Nanobody substitutions against an Acidithiobacillus acetyltransferase

A tyrosine at the end of a helix, with an arginine as its neighbor, marks the site studied here on a GNAT family N-acetyltransferase from Acidithiobacillus. The binder is a nanobody. All structures and effects on binding come from computer prediction, and none is measured in a laboratory.

Target: MHFAFAPLCRKQPRDNFQCGEAELERWIKEKALQQQKKGLSRTFALLDDEHPEVMVGFYSLSADSLSPSVFPDQFSHQYPSQYPIPAIRLVRLARHNEYKGKRIGGLLLIDALKCSVDSSKKIGVAVIVVDAKTFTAKNFYQRYGFRIFPDNSMMLWMRIKDAELTLAPITETPAL

Starting nanobody: EVQLVESGGGLVQAGGSLRLSCVASGIDLEDHTLAWYRQPPGNERDWVATIIPELTFYADSVKGRFTVSRDNAKNTLYLQMNSLEPEDTATYYCWDLKNQIWGQGTLVTVSS

Modelled complex:
């Protein structure tokens, strides 16, 4: 298998995407390109050279900002109390059912983190944030080093500089 | 107190092998994302390898020669270094992403 990431475009095979989540399936088919054209999100597809008729997975990023008050005190004390913390939000991450058990979720997350670190070299971004819809998703993000917020255990974050130290140096999609 | 302690460094001839250990105390490393870095004398720290729960990744300069593994029962991260070259001479550090801590480092010297 030879996987490659690419920005979402009209030519990619989206119509038969199946991940087991109807909202995500409908969104990638019907909304993702429209929202990208409007500047609401940026979506990146994972493709398999051996199976060009299938989108292996995707992730989407958006800009966000958060009050310092939602973070742990040790982190927030670095900033003025009313200074919005600039963030990149991982709004969606999904893999095709036929690639279950091939660790595609990890590849998607690593690329999303690398993309976020690269973006932070051009604009101010301090953290990456994600909302977990299920405990399975929460556990997945925690295994990759995301931390929960003190007052919302289903929302998670990571410092950009920690992603840069750990995951962003990874330069190639691994063979699975 | 939370600590990472590297060991296993030393002097080795070119072409030789060493195994580095990074032992954690005060935390459990199981399923942590961890990295090895190295700092050659007079230079910046360079990334060597990252291990996540499911995958390992290596810098191009060490690929095929170095292997990262973990032993959860011993709470230890390993770096197996084979076919060592003089340019591998450095202080080697482990990093734990979750707790945002470095170890103290262990010096590896490769002589020609």
């Amino acid at each position: 298998m030879h996987f490659a990431f690419a920005p979402l475009c009209r030519k990619q095979p989206r119509d038969n995407f199946q991940c087991g989540e109807a909202e995500l399936e409908r969104w990638i088919k019907e909304k993702a390109l429209q929202q990208q054209k409007k500047g609401l999100s940026r979506t990146f597809a994972l493709l398999d050279d051996e199976h060009p008729e299938v989108m292996v997975g995707f992730y989407s990023l958006s800009a966000d900002s958060l009050s310092p008050s939602v973070f742990p005190d040790q982190f927030s004390h670095q900033y003025p109390s009313q200074y919005p913390i600039p963030a990149i939000r991982l709004v969606r991450l999904a893999r095709h059912n036929e690639y279950k058990g091939k660790r595609i979720g990890g590849l998607l997350l690593i690329d999303a983190l690398k993309c976020s670190v690269d973006s932070s070299k051009k604009i101010g971004v301090a953290v990456i944030v994600v909302d977990a819809k299920t405990f399975t998703a929460k556990n997945f993000y925690q295994r990759y080093g995301f931390r929960i917020f003190p007052d919302n255990s289903m929302m998670l974050w990571m410092r950009i500089k920690d992603a840069e130290l750990t995951l962003a140096p990874i330069t190639e999609t691994p063979a699975l | 107190e939370v600590q990472l302690v590297e060991s296993g460094g030393g002097l080795v001839q070119a072409g030789g092998s060493l195994r580095l250990s990074c032992v954690a105390s005060g935390i459990d490393l199981e399923d942590h994302t961890l990295a090895w870095y190295r700092q050659p004398p007079g230079n910046e720290r360079d990334w060597v390898a990252t291990i996540i729960p499911e995958l390992t990744f290596y810098a191009d300069s060490v690929k095929g020669r170095f292997t990262v593994s973990r032993d959860n029962a011993k709470n230890t991260l390993y770096l197996q270094m084979n076919s060592l070259e003089p340019e591998d001479t450095a202080t080697y550090y482990c990093w734990d992403l979750k707790n945002q801590i470095w170890g103290q480092g262990t010096l590896v010297t490769v002589s020609s």

Numbering is sequential along each chain, with no antibody scheme. Every residue named from 103 upward is the target's, and all lower numbers are the binder's. Each round modifies the reference, the best design so far.

1. What does L97G do in CDR3? Predicted binding is much weaker. L97 rests against G145, D162 and T166, and with glycine the model cannot place the binder reliably. This spot probably needs a side chain to fill it.

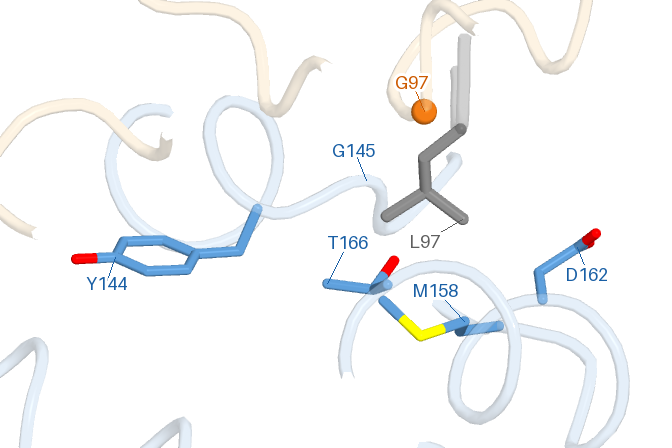
L97G near target G145, D162 and T166, with the old side chain gray, the new one orange and target residues blue. Dashes in these pictures mark polar contacts in a single prediction; the text counts only contacts that most of the models share.

2. How does CDR2 take E54N, L55W and F57Y? Predicted affinity falls steeply. E54 forms a salt bridge with R143 and hydrogen bonds to R103 and Y144, while F57 lies against I110, I170 and P174. The variant has no dependable pose, and lost charge and added bulk are both suspects.

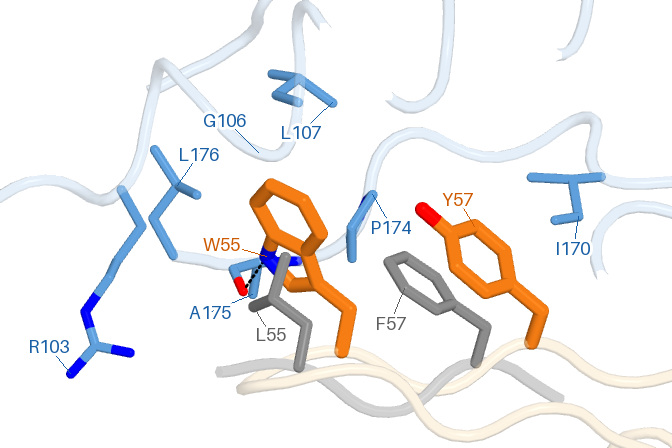
L55W and F57Y near target R103, I170 and P174.

3. What about T33L, F57M and L97T, one in each CDR? The variant is far inferior by the score. Leucine cannot make T33's hydrogen bond to the R143 backbone, and the other substitutions reshape hydrophobic contacts. With the pose uncertain, none can be singled out.

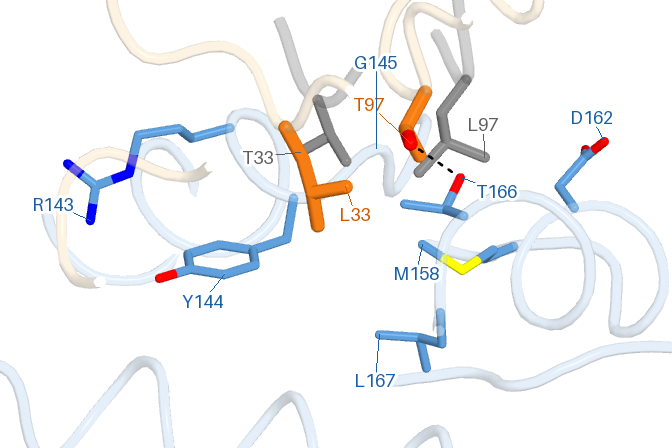
L97T and T33L near target R143, G145 and T166.

4. Where do E54Q, L55K and F57Y lead? They are predicted to weaken binding greatly, and no reliable pose emerges. Glutamine gives up the charge that pairs with R143, and lysine brings a positive charge near R103, so electrostatics may contribute.

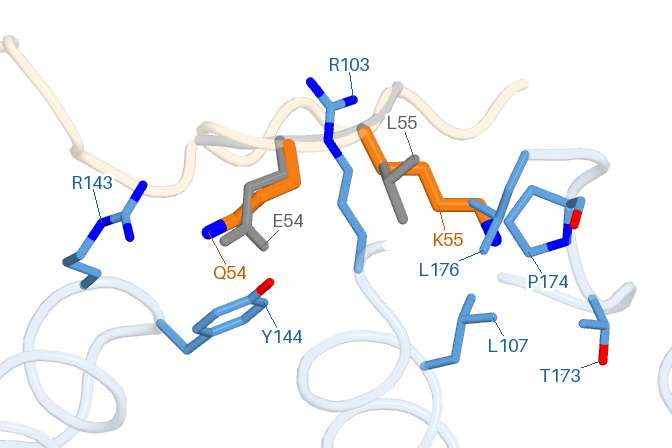
E54Q and L55K overlaid on the reference pose, near target R103, R143 and Y144.

5. How do T33N, F57H and Q100H fare? Predicted binding is far weaker. Q100's hydrogen bonds to R159 and D162 are at stake, and histidine makes position 57 more polar beside two isoleucines. The model settles on no arrangement, leaving the cause open.

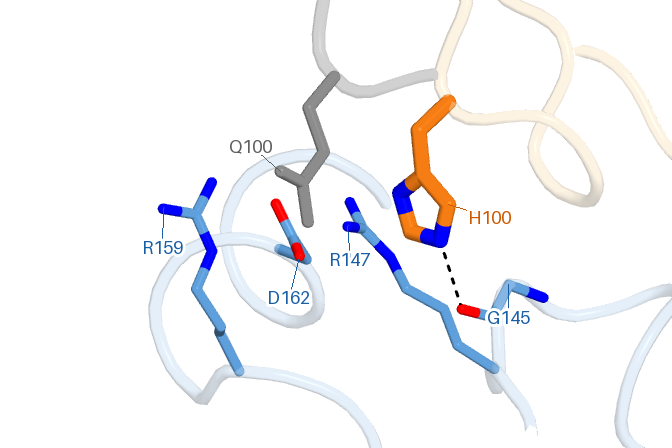
Q100H near target R147, R159 and D162.

6. What follows from P53G, E54D and Q100R? Predicted affinity rises. The shorter D54 keeps the R143 salt bridge and bonds through its backbone to R103 and Y144. R100 pairs with D162, despite the like charge of R159 nearby. The binder shifts, bringing L55 onto G106 and I52 onto T166, while T33 and Y37 lose hydrogen bonds. The credit is shared, and all three substitutions enter the reference.

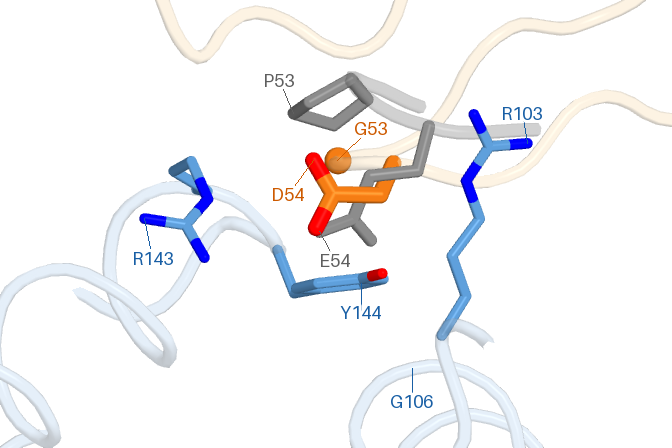
E54D and P53G near target R103, R143 and Y144.

7. What happens with I52W, G53S and R100T? The design is markedly inferior by the score. W52 still touches I110 and Y144 but exchanges T166 for L167, and T100 trades the D162 salt bridge for a hydrogen bond to R147. The pose moves and D54 loses its backbone bonds, perhaps displaced by the large indole.

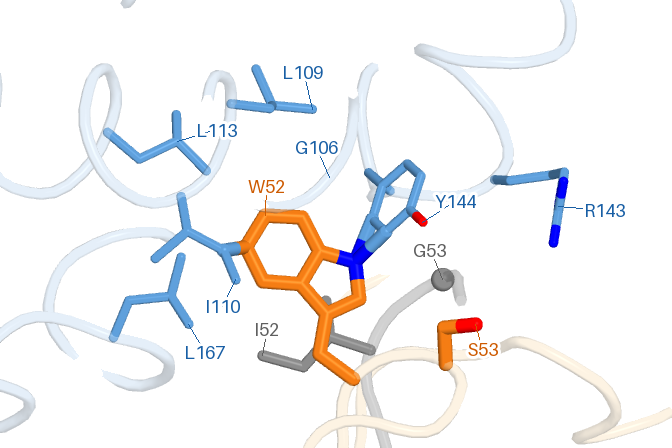
I52W and G53S near target I110, Y144 and L167.

8. How do L55N, F57Y and L97F compare? Predicted affinity drops sharply, with no trustworthy pose. L55 now nestles among R103, G106, L107 and Y144, a setting that may suit asparagine poorly. Phenylalanine could also crowd L165 and T166.

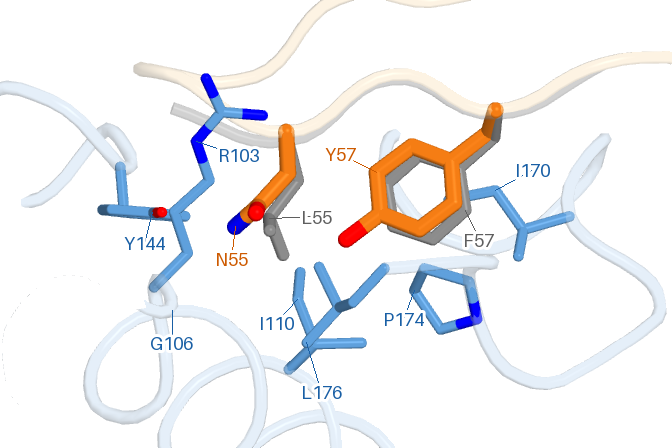
L55N and F57Y overlaid on the reference pose, near target G106, Y144 and I170.

9. What is the effect of I52T, L55D and L97Q? Together they are predicted to weaken binding severely. Each puts a polar group where a hydrocarbon meets the target, including I52 against I110 and Y144. Lost hydrophobic contact is plausible, though the model offers no firm pose to check.

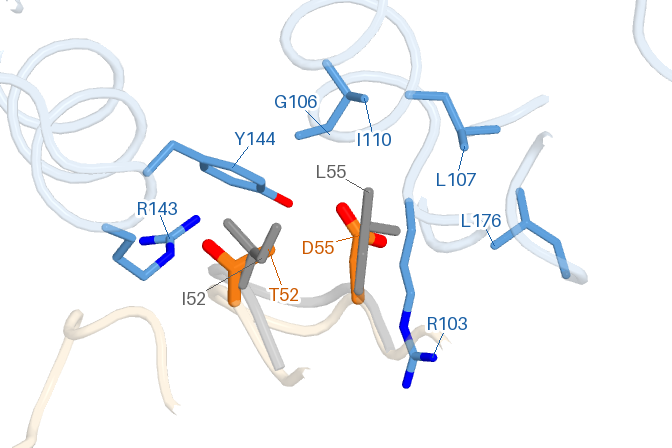
L55D and I52T overlaid on the reference pose, near target L107, I110 and Y144.

10. And G53W alone? Predicted binding is weaker. Glycine only grazes R143 and Y144, whereas tryptophan presses on both and on R103 and G106. But the binder shifts, D54 loses its backbone bonds and I52 leaves T166. The added contact apparently costs its neighbors their fit.

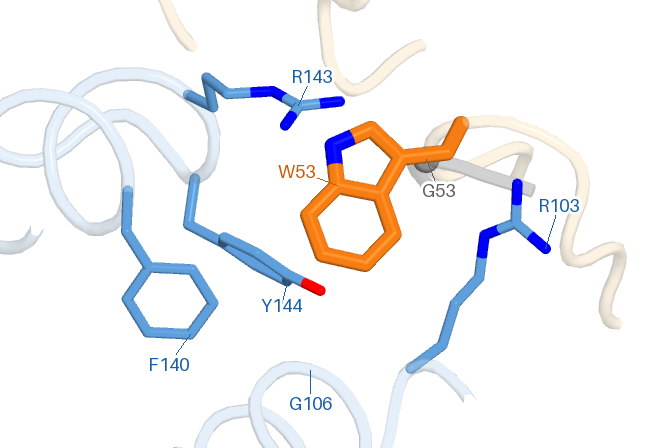
G53W near target R103, R143 and Y144, with the old binder overlaid on the new pose.

11. What does D31N do in CDR1? It is predicted to strengthen binding. Aspartate touches R143, and asparagine keeps that contact while reaching Q142. A neutral amide may suit this helix end, although so small a change in contacts explains little. N31 joins the reference.

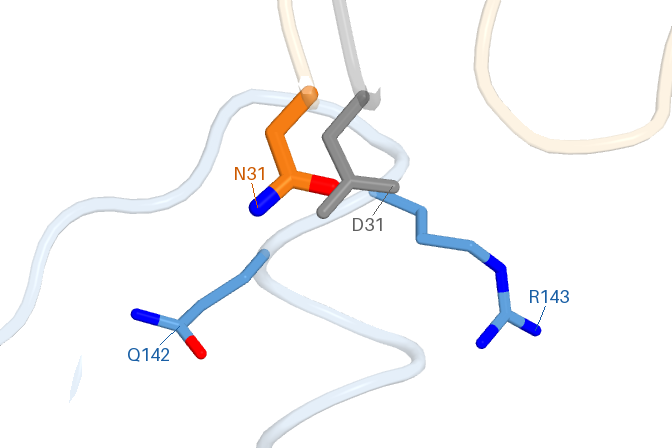
D31N near target Q142 and R143.

12. How do G53A, D54E and R100G play out? Predicted affinity falls. In the current reference, G53 makes a backbone-to-backbone hydrogen bond with R143, which gives way to simple packing with alanine. E54 retains the R143 salt bridge, but G100 abandons D162 and L55 slips off L107. Any of these losses could matter.

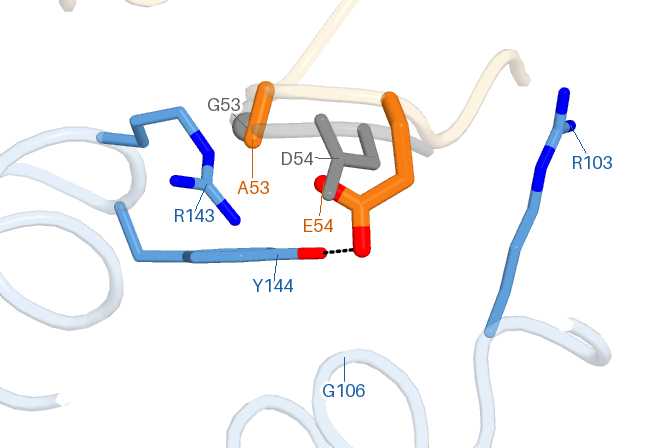
D54E and G53A near target R103, R143 and Y144.

13. What comes of I52R? Predicted binding is much weaker, and the pose becomes uncertain. Isoleucine fits among I110, Y144 and T166, so a long, charged side chain probably finds neither room nor a partner there.

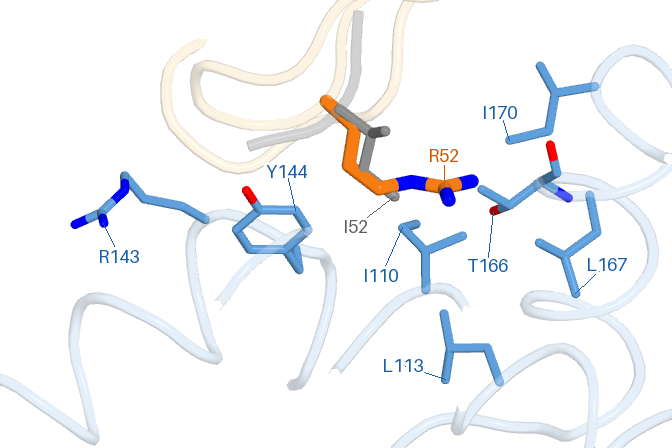
I52R overlaid on the reference pose, near target I110, Y144 and T166.

14. How about T33E, I52L and F57Y? The result is far inferior by the score, with no settled pose. T33 only brushes T166, so glutamate adds charge and length close to the target. Leucine alters the branching against I110, and tyrosine adds a hydroxyl near I170. Their effects cannot be separated.

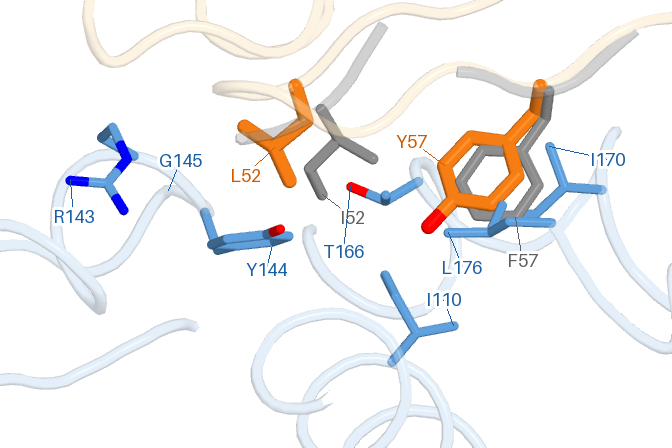
F57Y and I52L overlaid on the reference pose, near target I110, Y144 and I170.

15. What does L55S do by itself? Predicted affinity falls a long way. Serine gains a hydrogen bond to Y144 but gives up leucine's packing against R103, G106, L107 and Y144. Filling this hollow seems to be worth much more than the bond.

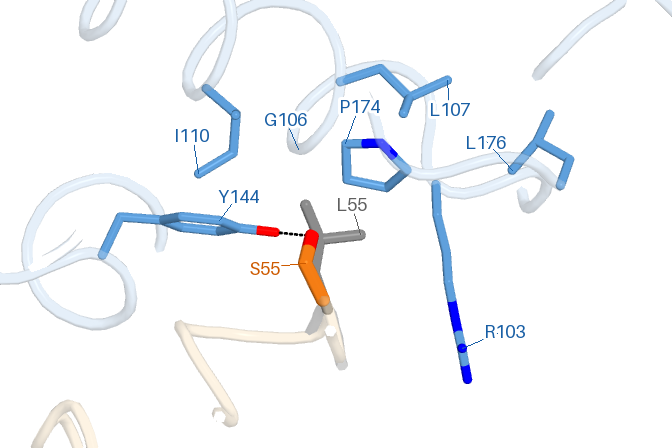
L55S near target G106, L107 and Y144.

16. Where do L29I, T33P and L97N take the design? Predicted binding is much stronger. P33 settles onto Y144 and G145. N97 keeps leucine's packing on L165 and T166 and adds hydrogen bonds to T166 and the D162 backbone, so a similarly sized polar residue appears to suit this spot. Position 29 has no steady contact before or after. Elsewhere, E30 replaces N31 against R143, T50 meets I170 and the Y58 backbone bonds to E172. All three substitutions are carried forward, their individual shares unknown.

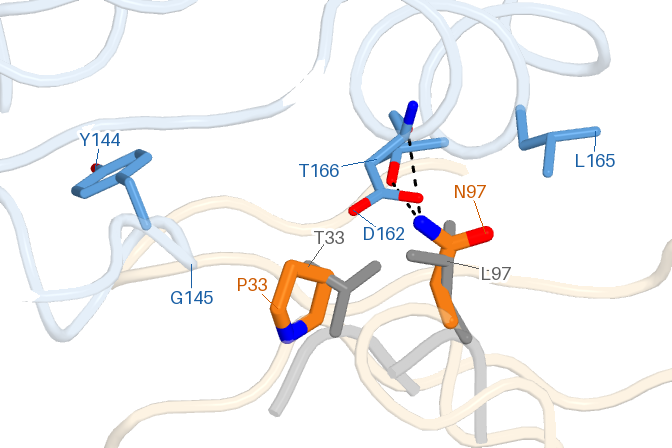
L97N and T33P near target Y144, G145, D162 and T166.

17. What does D54E do on its own? Predicted affinity is about unchanged. Here D54 touches R103 and bonds to Y144 through both backbone and side chain. Glutamate keeps the backbone bond and exchanges the rest for an R143 salt bridge, apparently an even trade. The reference keeps D54.

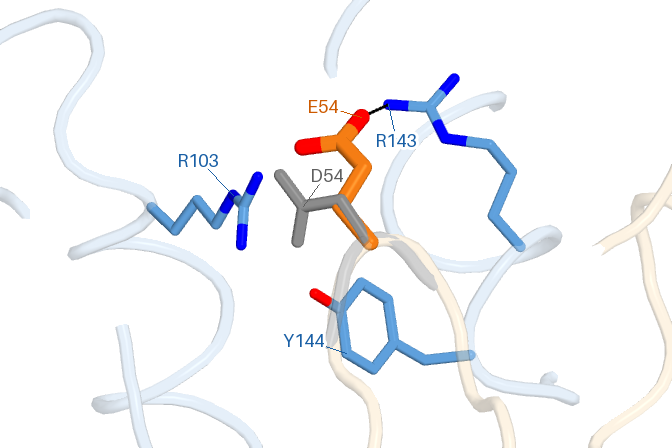
D54E near target R103, R143 and Y144.

18. What results from F57Y, Y58E and R100T? They are predicted to weaken binding substantially. Y57 keeps I170 and reaches I110 but leaves E172 and P174. Position 58 loses its backbone bond to E172, possibly through repulsion between glutamates, and T100 cannot sustain the D162 salt bridge. Each may contribute.

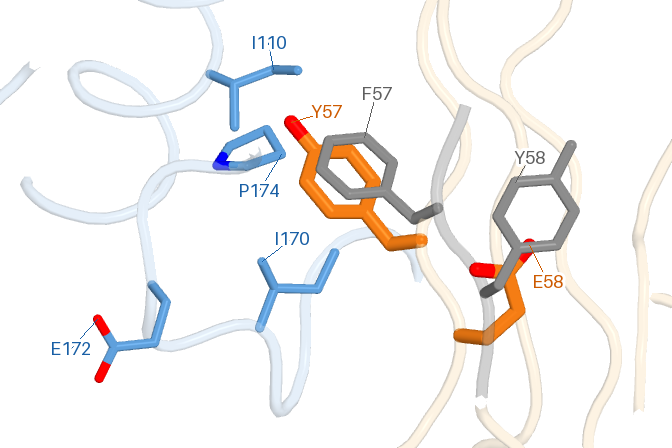
F57Y and Y58E near target I170, E172 and P174.

The best design comes from round 16. It carries L29I, D31N, T33P, P53G, E54D, L97N and Q100R, and is far superior to the start by the score, with a confidently modelled interface.

Final nanobody: EVQLVESGGGLVQAGGSLRLSCVASGIDIENHPLAWYRQPPGNERDWVATIIGDLTFYADSVKGRFTVSRDNAKNTLYLQMNSLEPEDTATYYCWDNKNRIWGQGTLVTVSS

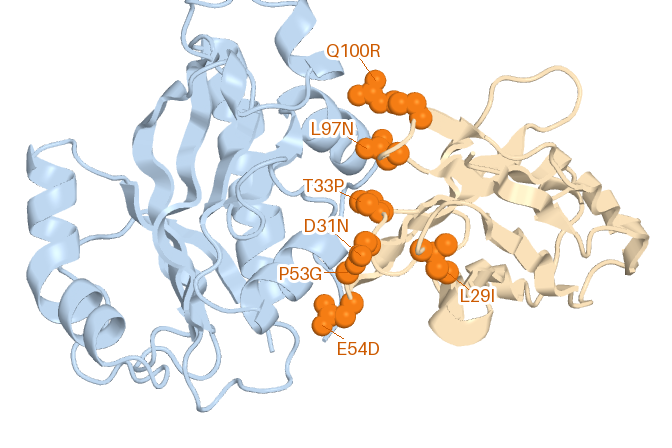
The final complex, with the target pale blue, the binder pale orange and side chains that differ from the start as orange spheres.

What, then, does this target want? The predictions favor a hydrophobic CDR2, with I52 against I110 and Y144, L55 against G106 and L107, and F57 against I170 and P174. Between them, they favor glycine at 53, where the backbone bonds to R143, and either acid at 54. In CDR1, N31 reaches Q142 and P33 covers Y144 and G145. In CDR3, N97 both packs and hydrogen-bonds around T166, and R100 pairs with D162, although P33, N97 and R100 are only ever introduced alongside other substitutions. Framework W47 on P169 and I170, and K63 paired with E172, remain from the start.

The predictions most clearly disfavor arginine at 52, tryptophan at 53, serine at 55 and glycine at 97. Every variant that replaces F57 also fares much worse, even with tyrosine, but that position is never tested alone.